# Fitting an antibody to the helices and strands of YgiN

How can one binding surface satisfy both oily side chains and the charges scattered among them? This site on the quinol monooxygenase YgiN, from Thermoactinomycetaceae, poses that problem. Its helices and strands mix leucines, isoleucines and phenylalanines, which favor burial, with lysines and glutamates, which need water or a polar partner. All structures and binding effects described here are computed, and none has been measured.

Target sequence: MNTHFGMYVKFTSHKGKRDLLVKELLTAAKNLQSIEGCLLYIINSSSSDENTVWVTEVWESPEAHKASLLLEESKAAIERAKNLIISVESIELSTIGGKGL

Starting antibody Fv: VH: DVQLQESGPSLVKPSQTLSLTCSVTGDFNFFGFWSWIRKFPGNRLEYMGYVMGIGSKGYNPSLKSRISITRDTSKNQYYLDLNSVTTEDTATYYCANLATGYWGQGTLVTVSA VL: DIVLTQSPATLSVTPGNSVSLSCRASQSIKKLLHWYQQKSHESPRLLIKFANKLESGIPSRFSGSGSGTDFTLSINSVETEDFGMYFCQQLVSVIDTFGGGTKLEIK

In silico complex, binder last:
Amino acid sequence: MNTHFGMYVKFTSHKGKRDLLVKELLTAAKNLQSIEGCLLYIINSSSSDENTVWVTEVWESPEAHKASLLLEESKAAIERAKNLIISVESIELSTIGGKGL
Amino acid sequence: DVQLQESGPSLVKPSQTLSLTCSVTGDFNFFGFWSWIRKFPGNRLEYMGYVMGIGSKGYNPSLKSRISITRDTSKNQYYLDLNSVTTEDTATYYCANLATGYWGQGTLVTVSA
Amino acid sequence: DIVLTQSPATLSVTPGNSVSLSCRASQSIKKLLHWYQQKSHESPRLLIKFANKLESGIPSRFSGSGSGTDFTLSINSVETEDFGMYFCQQLVSVIDTFGGGTKLEIK
Repeated sequence: MNTHFGMYVKFTSHKGKRDLLVKELLTAAKNLQSIEGCLLYIINSSSSDENTVWVTEVWESPEAHKASLLLEESKAAIERAKNLIISVESIELSTIGGKGL
Repeated sequence: DVQLQESGPSLVKPSQTLSLTCSVTGDFNFFGFWSWIRKFPGNRLEYMGYVMGIGSKGYNPSLKSRISITRDTSKNQYYLDLNSVTTEDTATYYCANLATGYWGQGTLVTVSA
Repeated sequence: DIVLTQSPATLSVTPGNSVSLSCRASQSIKKLLHWYQQKSHESPRLLIKFANKLESGIPSRFSGSGSGTDFTLSINSVETEDFGMYFCQQLVSVIDTFGGGTKLEIK
């Protein structure tokens, strides 16, 4: 059974900026549809915290994740979003499988 | 612009842990690859590993049992811990963001009894 | 693992002449390769990003080309300040990130 590189990424936005951050993350997710190494990229707004967005990510490998961040589109997206964000934290996971994969 | 500066001891005894700090001035990009690199006598460069602002890490397998790279985004700092050093770990240590090409000035660490 | 092989190990040149430095990867790294210069007692200086993009502030006599496995750094009309070590660096993996270097020295 092969495992993949998984992440839960927690974005904390500035007050009132969560919807803008979601828009940027959805644009990033759309651009990732053509990237073979990205298996899953799901954007979730927290139901209990108005300033929190969670992203569920699955990548073929840590190297695939690194390669995606070196792309010019990714750099541009990060630049547009950086002033919307107070903090970002992540939990690394070994993705075993499941529906949607 | 981003500036990086290494700090820590210049002399460490064998079997001890080498601990270095990189202080980052400017944008501590959450998705940047904040790296440690060392240059041995004889000019060989070795990429030791990285930490991202979001916490993801990658280590050179040759060091994996001895290395830890961590960060504190509230202080714009990231750190190297290299356990159980020997004289073969004598090198100039750099912090760097290699995707952007920003390097610290380097700090020579000598491992000697 | 990705191995970067730089050649030649040493290149002697008279100032004013042009040179090319080679970096070969053991497998495709697309264009994820940087070129650095390092002079004695200095930090490495980024010259070329992503195989062929000249870094801001670097003289136009430097250029890079290549994709996949074969990469070249070219220096037109070498100046005395250009002597030193040149390294290639791949951005795909952590292992074997740097080539062994080419020493550019005065003939």

Antibody residues carry HC (heavy chain) or LC (light chain) and are numbered sequentially along each chain. Residues without a prefix belong to the target. Each round mutates the working design, the best so far, and is judged against it.

## Round 1: HC G55L

HC Gly55, in CDR-H2, only grazes Ser90. What happens when it becomes leucine?

Predicted affinity falls sharply, and the mutation is dropped. The variant has no reliable docking arrangement. Glycine fits tight spaces and allows unusual backbone angles, and this loop may need either property.

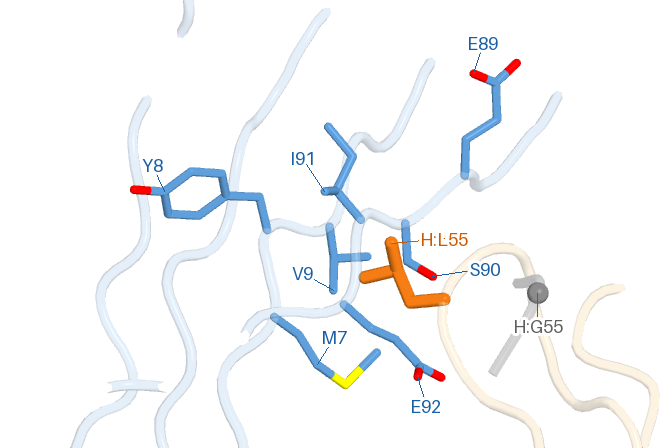
HC G55L is laid onto the earlier design's pose near Met7, Ser90 and Glu92, with the old side chain gray, the new one orange and target residues blue. Dashes in these pictures mark polar contacts in a single prediction; only those that persist from model to model count as bonds in the text.

## Round 2: HC G55R

How does arginine, long and positively charged, fare in place of the same glycine beside Ser90?

It is predicted to be harmful, so glycine stays. HC Arg55 finds no lasting partner, and the antibody shifts. Contacts form with Pro62, His65 and Lys66, but HC Ile54 loses its packing on Val88 and its backbone pairing with Ser90, while HC Phe30 leaves Ser87. Two unlike replacements now suggest a need for glycine itself.

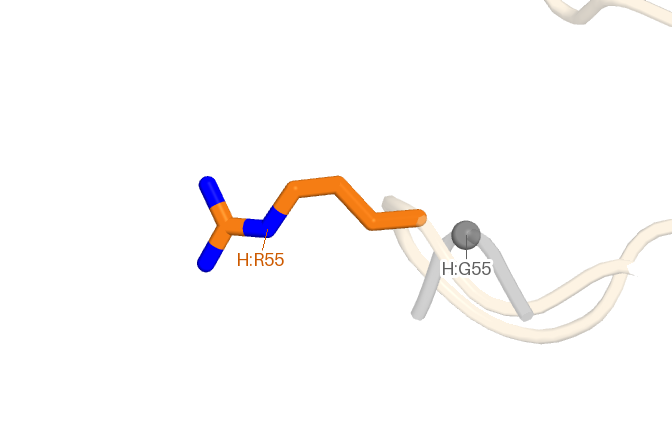
HC G55R is shown with the old binder laid onto the new pose and no target residue close enough to draw.

## Round 3: HC F30L and LC L91V

HC Phe30, in CDR-H1, rests on Ile85, Ser87 and Val88, while LC Leu91, in CDR-L3, lies against Leu70. What if both become smaller hydrophobic residues?

The modelled interaction gets much weaker, and neither mutation is kept. No dependable pose emerges. Shorter side chains may fail to reach their partners, though the two effects cannot be separated.

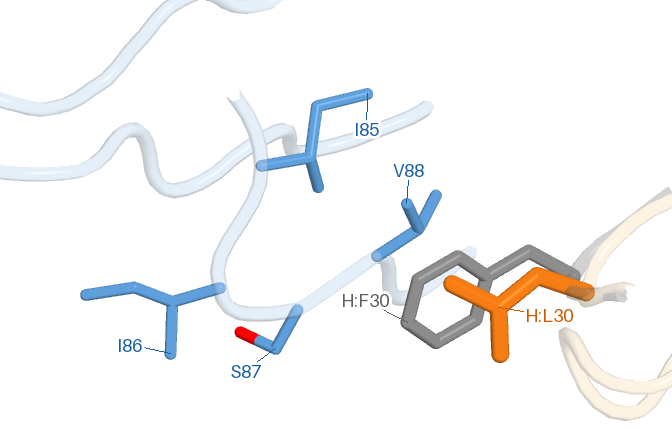
HC F30L is shown with Ile85, Ile86, Ser87 and Val88.

## Round 4: HC G53L

HC Gly53, also in CDR-H2, brushes Val88. What does leucine do here?

The mutation is computed to be unfavorable and is set aside. HC Leu53 makes no consistent target contact, and neighboring HC Ile54 stops packing on Ser90. HC Phe33 gains Leu70 and LC Leu32 gains Ala67, apparently without compensating. The added bulk probably disturbs how the loop meets the strand.

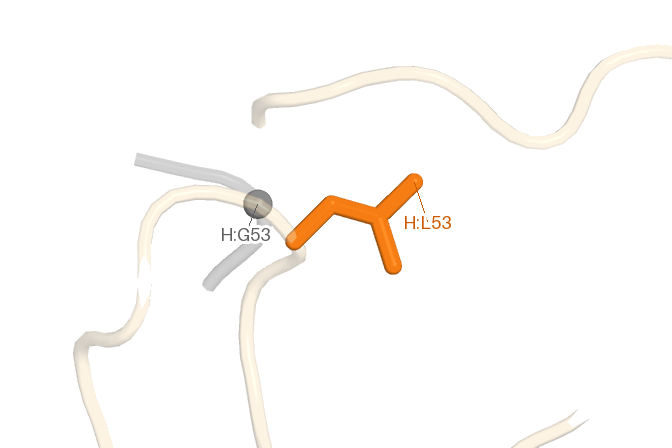
HC G53L is shown with no target residue within drawing range.

## Round 5: LC K53D

LC Lys53, in CDR-L2, has no regular contact with the target. Does reversing its charge matter?

The reversal is predicted to be neutral, and the working design keeps lysine. Aspartate finds no partner either, so the position is probably too remote for its charge to count.

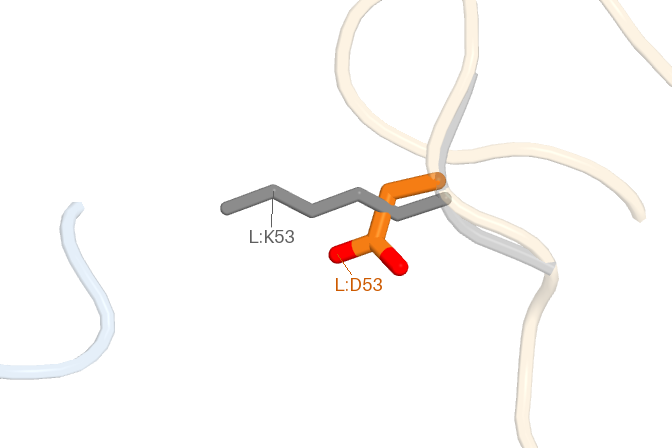
LC K53D is shown with the old binder laid onto the new pose and no target residue near enough to appear.

## Round 6: HC N29I and HC I54Y

HC Asn29, in CDR-H1, lightly touches Ile78. HC Ile54 packs on Val88 and Ser90 and hydrogen-bonds to Ser90 through its backbone. What follows when both are replaced?

Predicted affinity falls steeply, and the pair is discarded. The complex cannot be modelled with confidence. Tyrosine could be too large to preserve the backbone pairing, but the isoleucine at HC position 29 may also contribute.

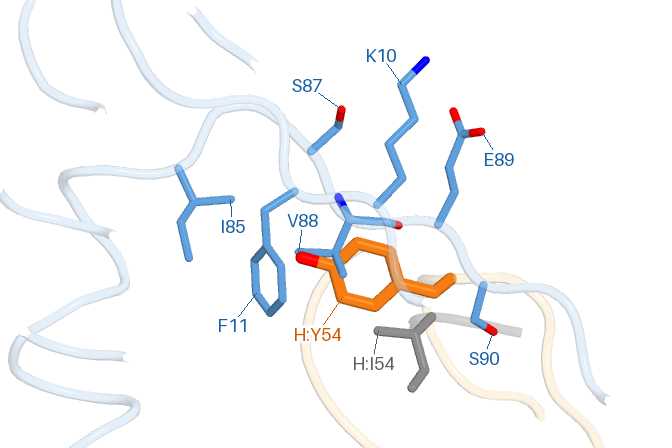
HC I54Y is laid onto the earlier design's pose near Phe11, Ile85, Val88 and Ser90.

## Round 7: HC F33L and LC K53S

HC Phe33, in CDR-H1, leans on Lys66 and Leu69, whereas LC Lys53 has no stable partner. How do leucine and serine fare in their places?

Together they are predicted to be strongly deleterious, and both are dropped. The antibody's placement becomes uncertain. Since LC position 53 tolerates aspartate, suspicion falls on losing the flat HC Phe33 ring, although that change is not tested alone.

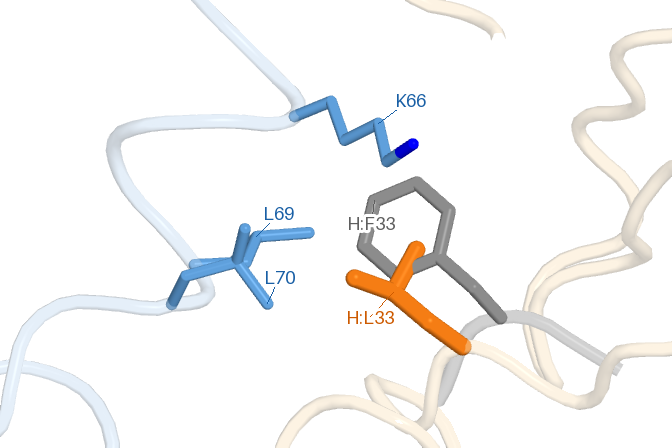
HC F33L is shown beside Lys66, Leu69 and Leu70.

## Round 8: HC F30Y and LC V92F

HC Phe30 covers Ile85, Ser87 and Val88, and LC Val92, in CDR-L3, just reaches Glu63. What comes of adding a hydroxyl to the first and a ring at the second?

The modelled interaction gets stronger, and both mutations enter the working design. HC Tyr30 keeps Ser87 and Val88, trading Ile85 packing for a hydrogen bond to the Ile86 backbone. LC Phe92 still only skims Glu63. The new bond is a possible explanation, but this round cannot credit either mutation alone.

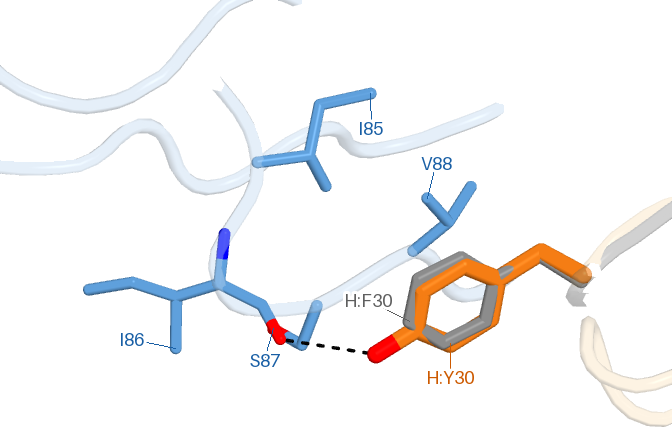
HC F30Y is shown against Ile85, Ile86, Ser87 and Val88.

## Round 9: HC F33Y and LC L91D

HC Phe33 sits against Lys66 and Leu69. LC Leu91 packs on Leu70 and now makes a backbone hydrogen bond to Lys66. What if both become more polar?

The pair is computed to be highly unfavorable and is not retained. No trustworthy pose is found. Burying a hydroxyl or carboxylate against leucines could cost hydration without repayment, and either mutation might be responsible.

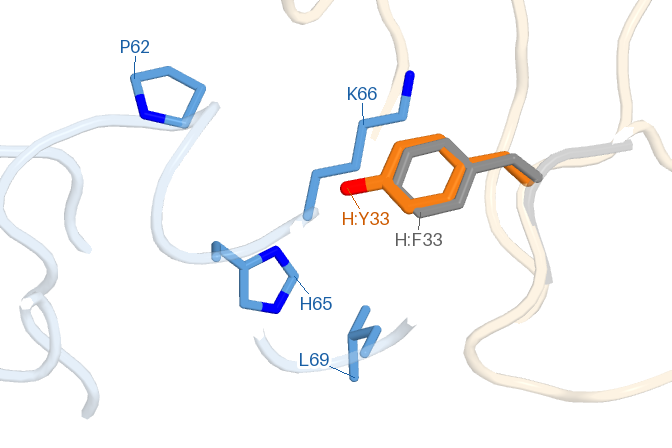
HC F33Y is shown with Pro62, His65, Lys66 and Leu69.

## Round 10: HC F31P

HC Phe31, in CDR-H1, nestles among Phe11, Leu69 and Ile78. What is the effect of proline here?

Predicted affinity falls a long way, so phenylalanine remains. The variant lacks a convincing bound arrangement. Proline removes a large ring from a hydrophobic cluster and also constrains the backbone, and both effects plausibly matter.

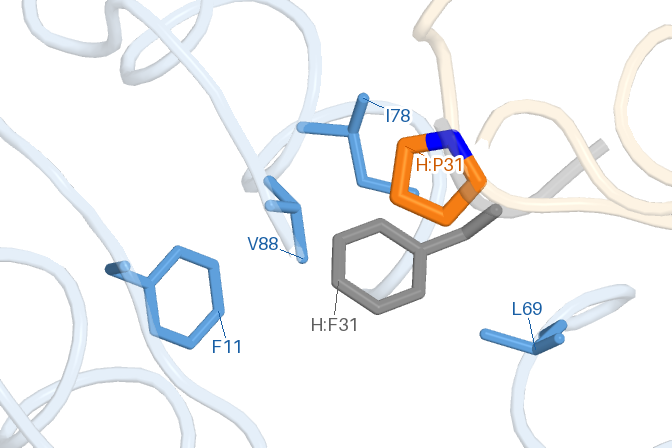
HC F31P is shown among Phe11, Leu69, Ile78 and Val88.

## Round 11: HC T100D

HC Thr100, in CDR-H3, makes no persistent target contact. What does a negative charge do here?

It is predicted to be beneficial and joins the working design. HC Asp100 forms a salt bridge with Lys75. Elsewhere, HC Ser56 gains packing on Glu92 and LC Val94 on Lys66, while LC Leu91 loses Leu70. The salt bridge is the likeliest cause, especially as Lys75 otherwise faces the like charge of LC Lys49.

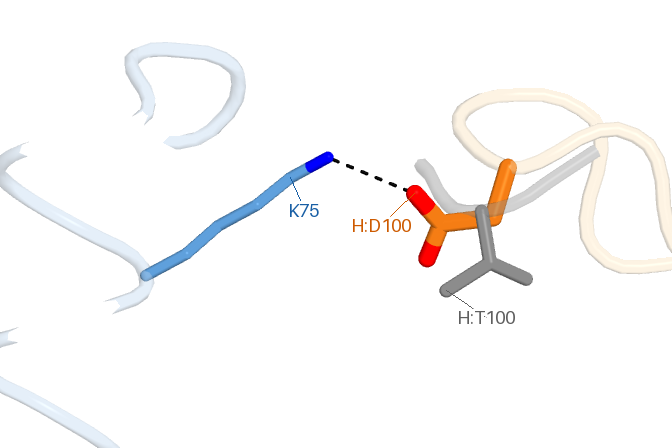
HC T100D is shown next to Lys75.

## Round 12: HC N29D

HC Asn29 has only glancing contact with Ile78. How does aspartate, similar in shape but charged, compare?

Predicted affinity is about the same, and asparagine stays. HC Asp29 still grazes Ile78. HC Asp27 regains a salt bridge with Lys82 seen in the starting design, while HC Ser56 loses packing on Glu92. The position seems too peripheral to distinguish amide from acid.

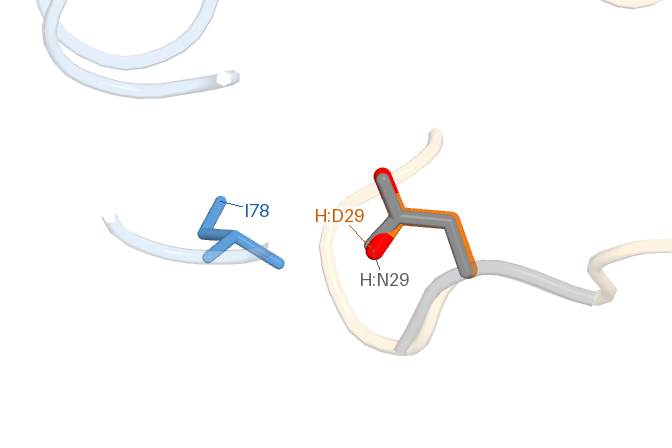
HC N29D is shown near Ile78.

## Round 13: HC D100E

HC Asp100 pairs with Lys75. Does lengthening it by one methylene change anything?

The mutation is predicted to be harmless but offers no gain, so aspartate is retained. HC Glu100 makes the same salt bridge. The flexible lysine can presumably meet either acid, making charge more important than exact reach.

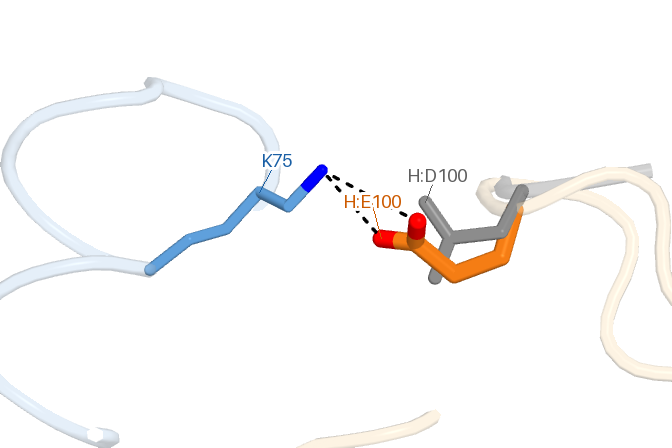
HC D100E is shown with Lys75.

## Round 14: LC F50R and LC L91K

LC Phe50, in CDR-L2, packs on Leu70, and LC Leu91 hydrogen-bonds to Lys66 through its backbone. What happens when both turn positive?

The modelled interaction gets far weaker, and both mutations are rejected. LC Arg50 hardly reaches Leu70. LC Lys91 packs there but brings its charge close to Lys66. LC Lys49 gains a salt bridge with Glu72, LC Val94 swaps packing for a backbone bond to Lys66, and HC Ser56 loses packing on Glu92. Repulsion and lost aromatic contact are both plausible causes.

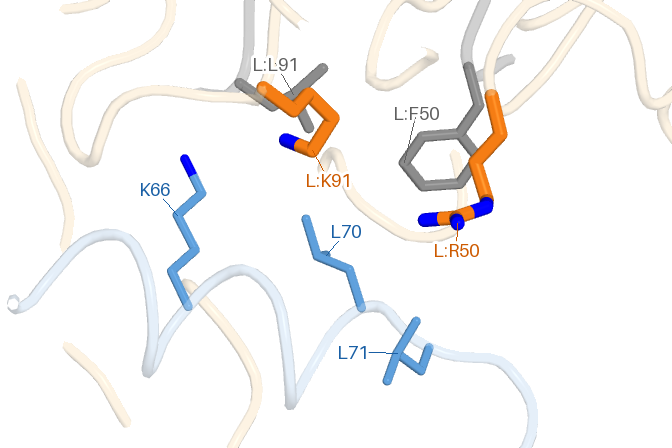
LC L91K and LC F50R are shown with Lys66, Leu70 and Leu71.

## Round 15: HC S56L

HC Ser56, in CDR-H2, hydrogen-bonds to Ser90 and Glu92 and packs on the latter. What results from a leucine, whose side chain cannot hydrogen-bond?

Predicted affinity rises, and the working design takes the leucine. HC Leu56 packs on Met7, Ser90 and Glu92. Exposed hydrogen bonds compete with water, so covering the methionine and nearby carbon atoms is probably worth more than the bonds surrendered.

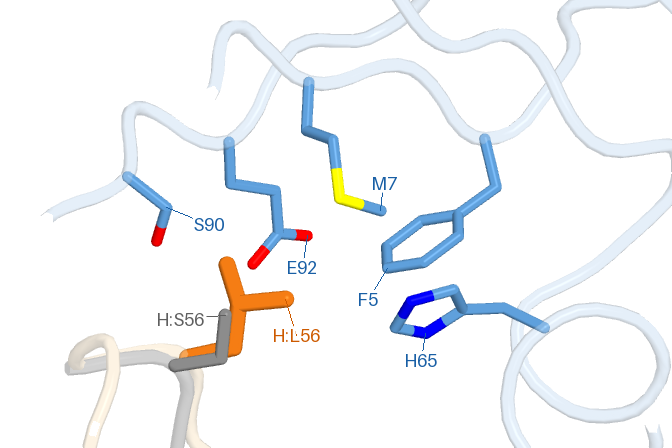
HC S56L is shown with Phe5, Met7, His65, Ser90 and Glu92.

## Round 16: HC G32A and HC K57T

Neither HC Gly32, in CDR-H1, nor HC Lys57, in CDR-H2, holds a contact with the target. What do alanine and threonine change?

The pair is predicted to be neutral and is not carried forward. Neither new residue engages the target, although the bridge from HC Asp27 to Lys82 reappears. Both positions seem to tolerate modest changes, unless opposing effects cancel.

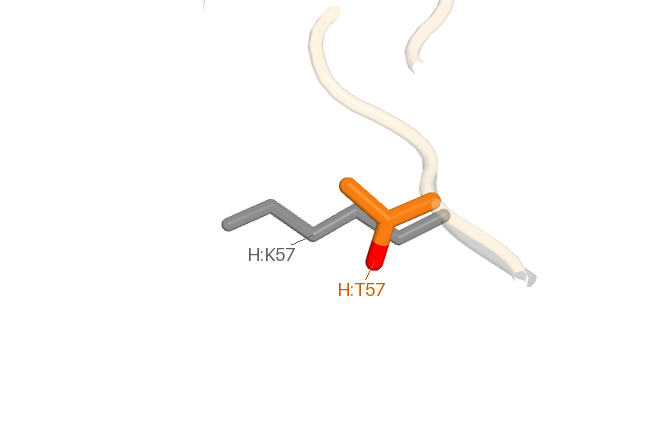
HC K57T is shown with no target residue close enough to include.

## Round 17: HC Y30F

HC Tyr30 packs on Ser87 and Val88 and bonds to the Ile86 backbone. What is its hydroxyl worth?

The modelled interaction is essentially unchanged, and tyrosine stays. HC Phe30 gives up the hydrogen bond and recovers Ile85 packing, apparently an even trade. The gain in round 8 may therefore owe something to LC V92F, though its faint contact does not explain how.

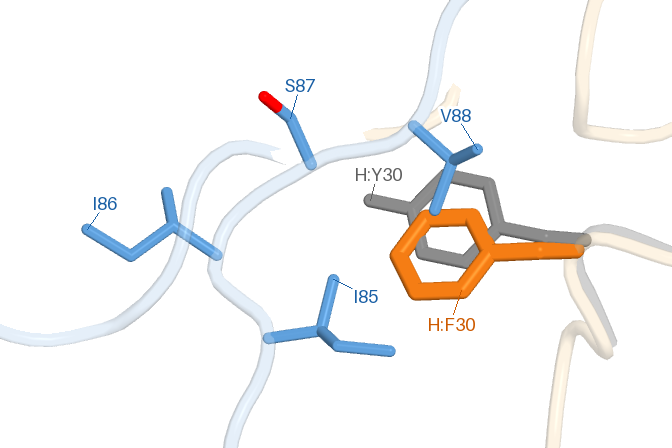
HC Y30F is shown beside Ile85, Ile86, Ser87 and Val88.

## Round 18: HC F33Q and HC A99L

HC Phe33 now packs on Lys66, while HC Ala99, in CDR-H3, skims Leu70. How does the design respond to glutamine and leucine, respectively?

The combination is predicted to be very harmful and is discarded. HC Leu99 packs on Leu70, but HC Gln33 scarcely meets Lys66. HC Met52 loses His65 and LC Val94 loses packing on Lys66, while HC Leu56 gains Phe5 and HC Asp27 pairs with Lys82. Losing the ring may loosen the hold on this helix, though crowding by HC Leu99 could also contribute.

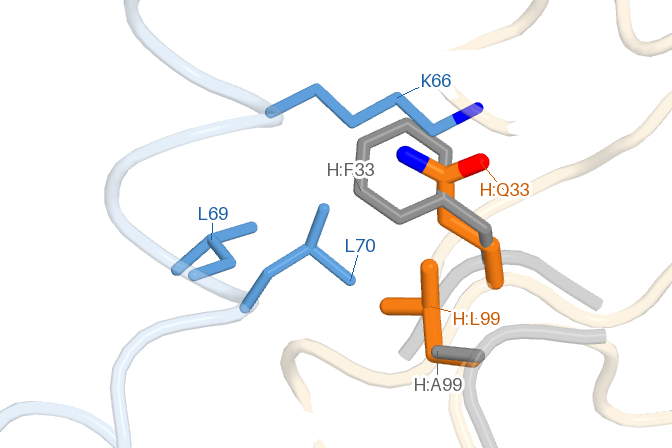
HC A99L and HC F33Q are shown with Lys66, Leu69 and Leu70.

## What the target asks of a binder

The best design is the one from round 15, carrying HC F30Y, HC S56L, HC T100D and LC V92F. Its predicted affinity is far above that of the start, and its interface is modelled with confidence.

Final sequence: VH: DVQLQESGPSLVKPSQTLSLTCSVTGDFNYFGFWSWIRKFPGNRLEYMGYVMGIGLKGYNPSLKSRISITRDTSKNQYYLDLNSVTTEDTATYYCANLADGYWGQGTLVTVSA VL: DIVLTQSPATLSVTPGNSVSLSCRASQSIKKLLHWYQQKSHESPRLLIKFANKLESGIPSRFSGSGSGTDFTLSINSVETEDFGMYFCQQLFSVIDTFGGGTKLEIK

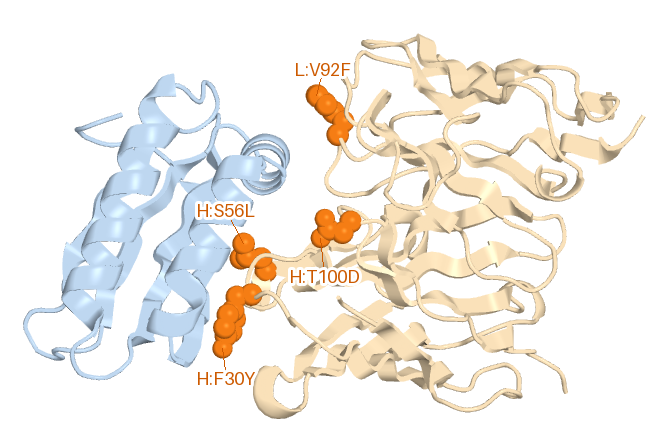
The final complex shows the target in pale blue, the binder in pale orange and side chains that differ from the start as orange spheres.

Along the strands, the predictions favor phenylalanine or tyrosine at HC position 30 over Ser87 and Val88, HC Ile54 pairing backbones with Ser90 between two glycines, and hydrophobic HC Leu56 against Met7. HC Phe31 links strand and helices through Phe11, Leu69 and Ile78.

On the helices, they favor either acid at HC position 100 for Lys75, with HC Met52 on His65 and HC Phe33 on Lys66. CDR-L3 also surrounds Lys66, with backbone bonds from LC Leu91 and LC Ser93, packing from LC Val94 and a salt bridge from LC Asp96.

The predictions argue against bulk at HC positions 53 and 55 and proline at HC position 31. Replacing HC Phe33, HC Ile54, LC Phe50 or LC Leu91 also looks risky, as does positive charge beside Lys66, although that evidence comes entirely from paired mutations.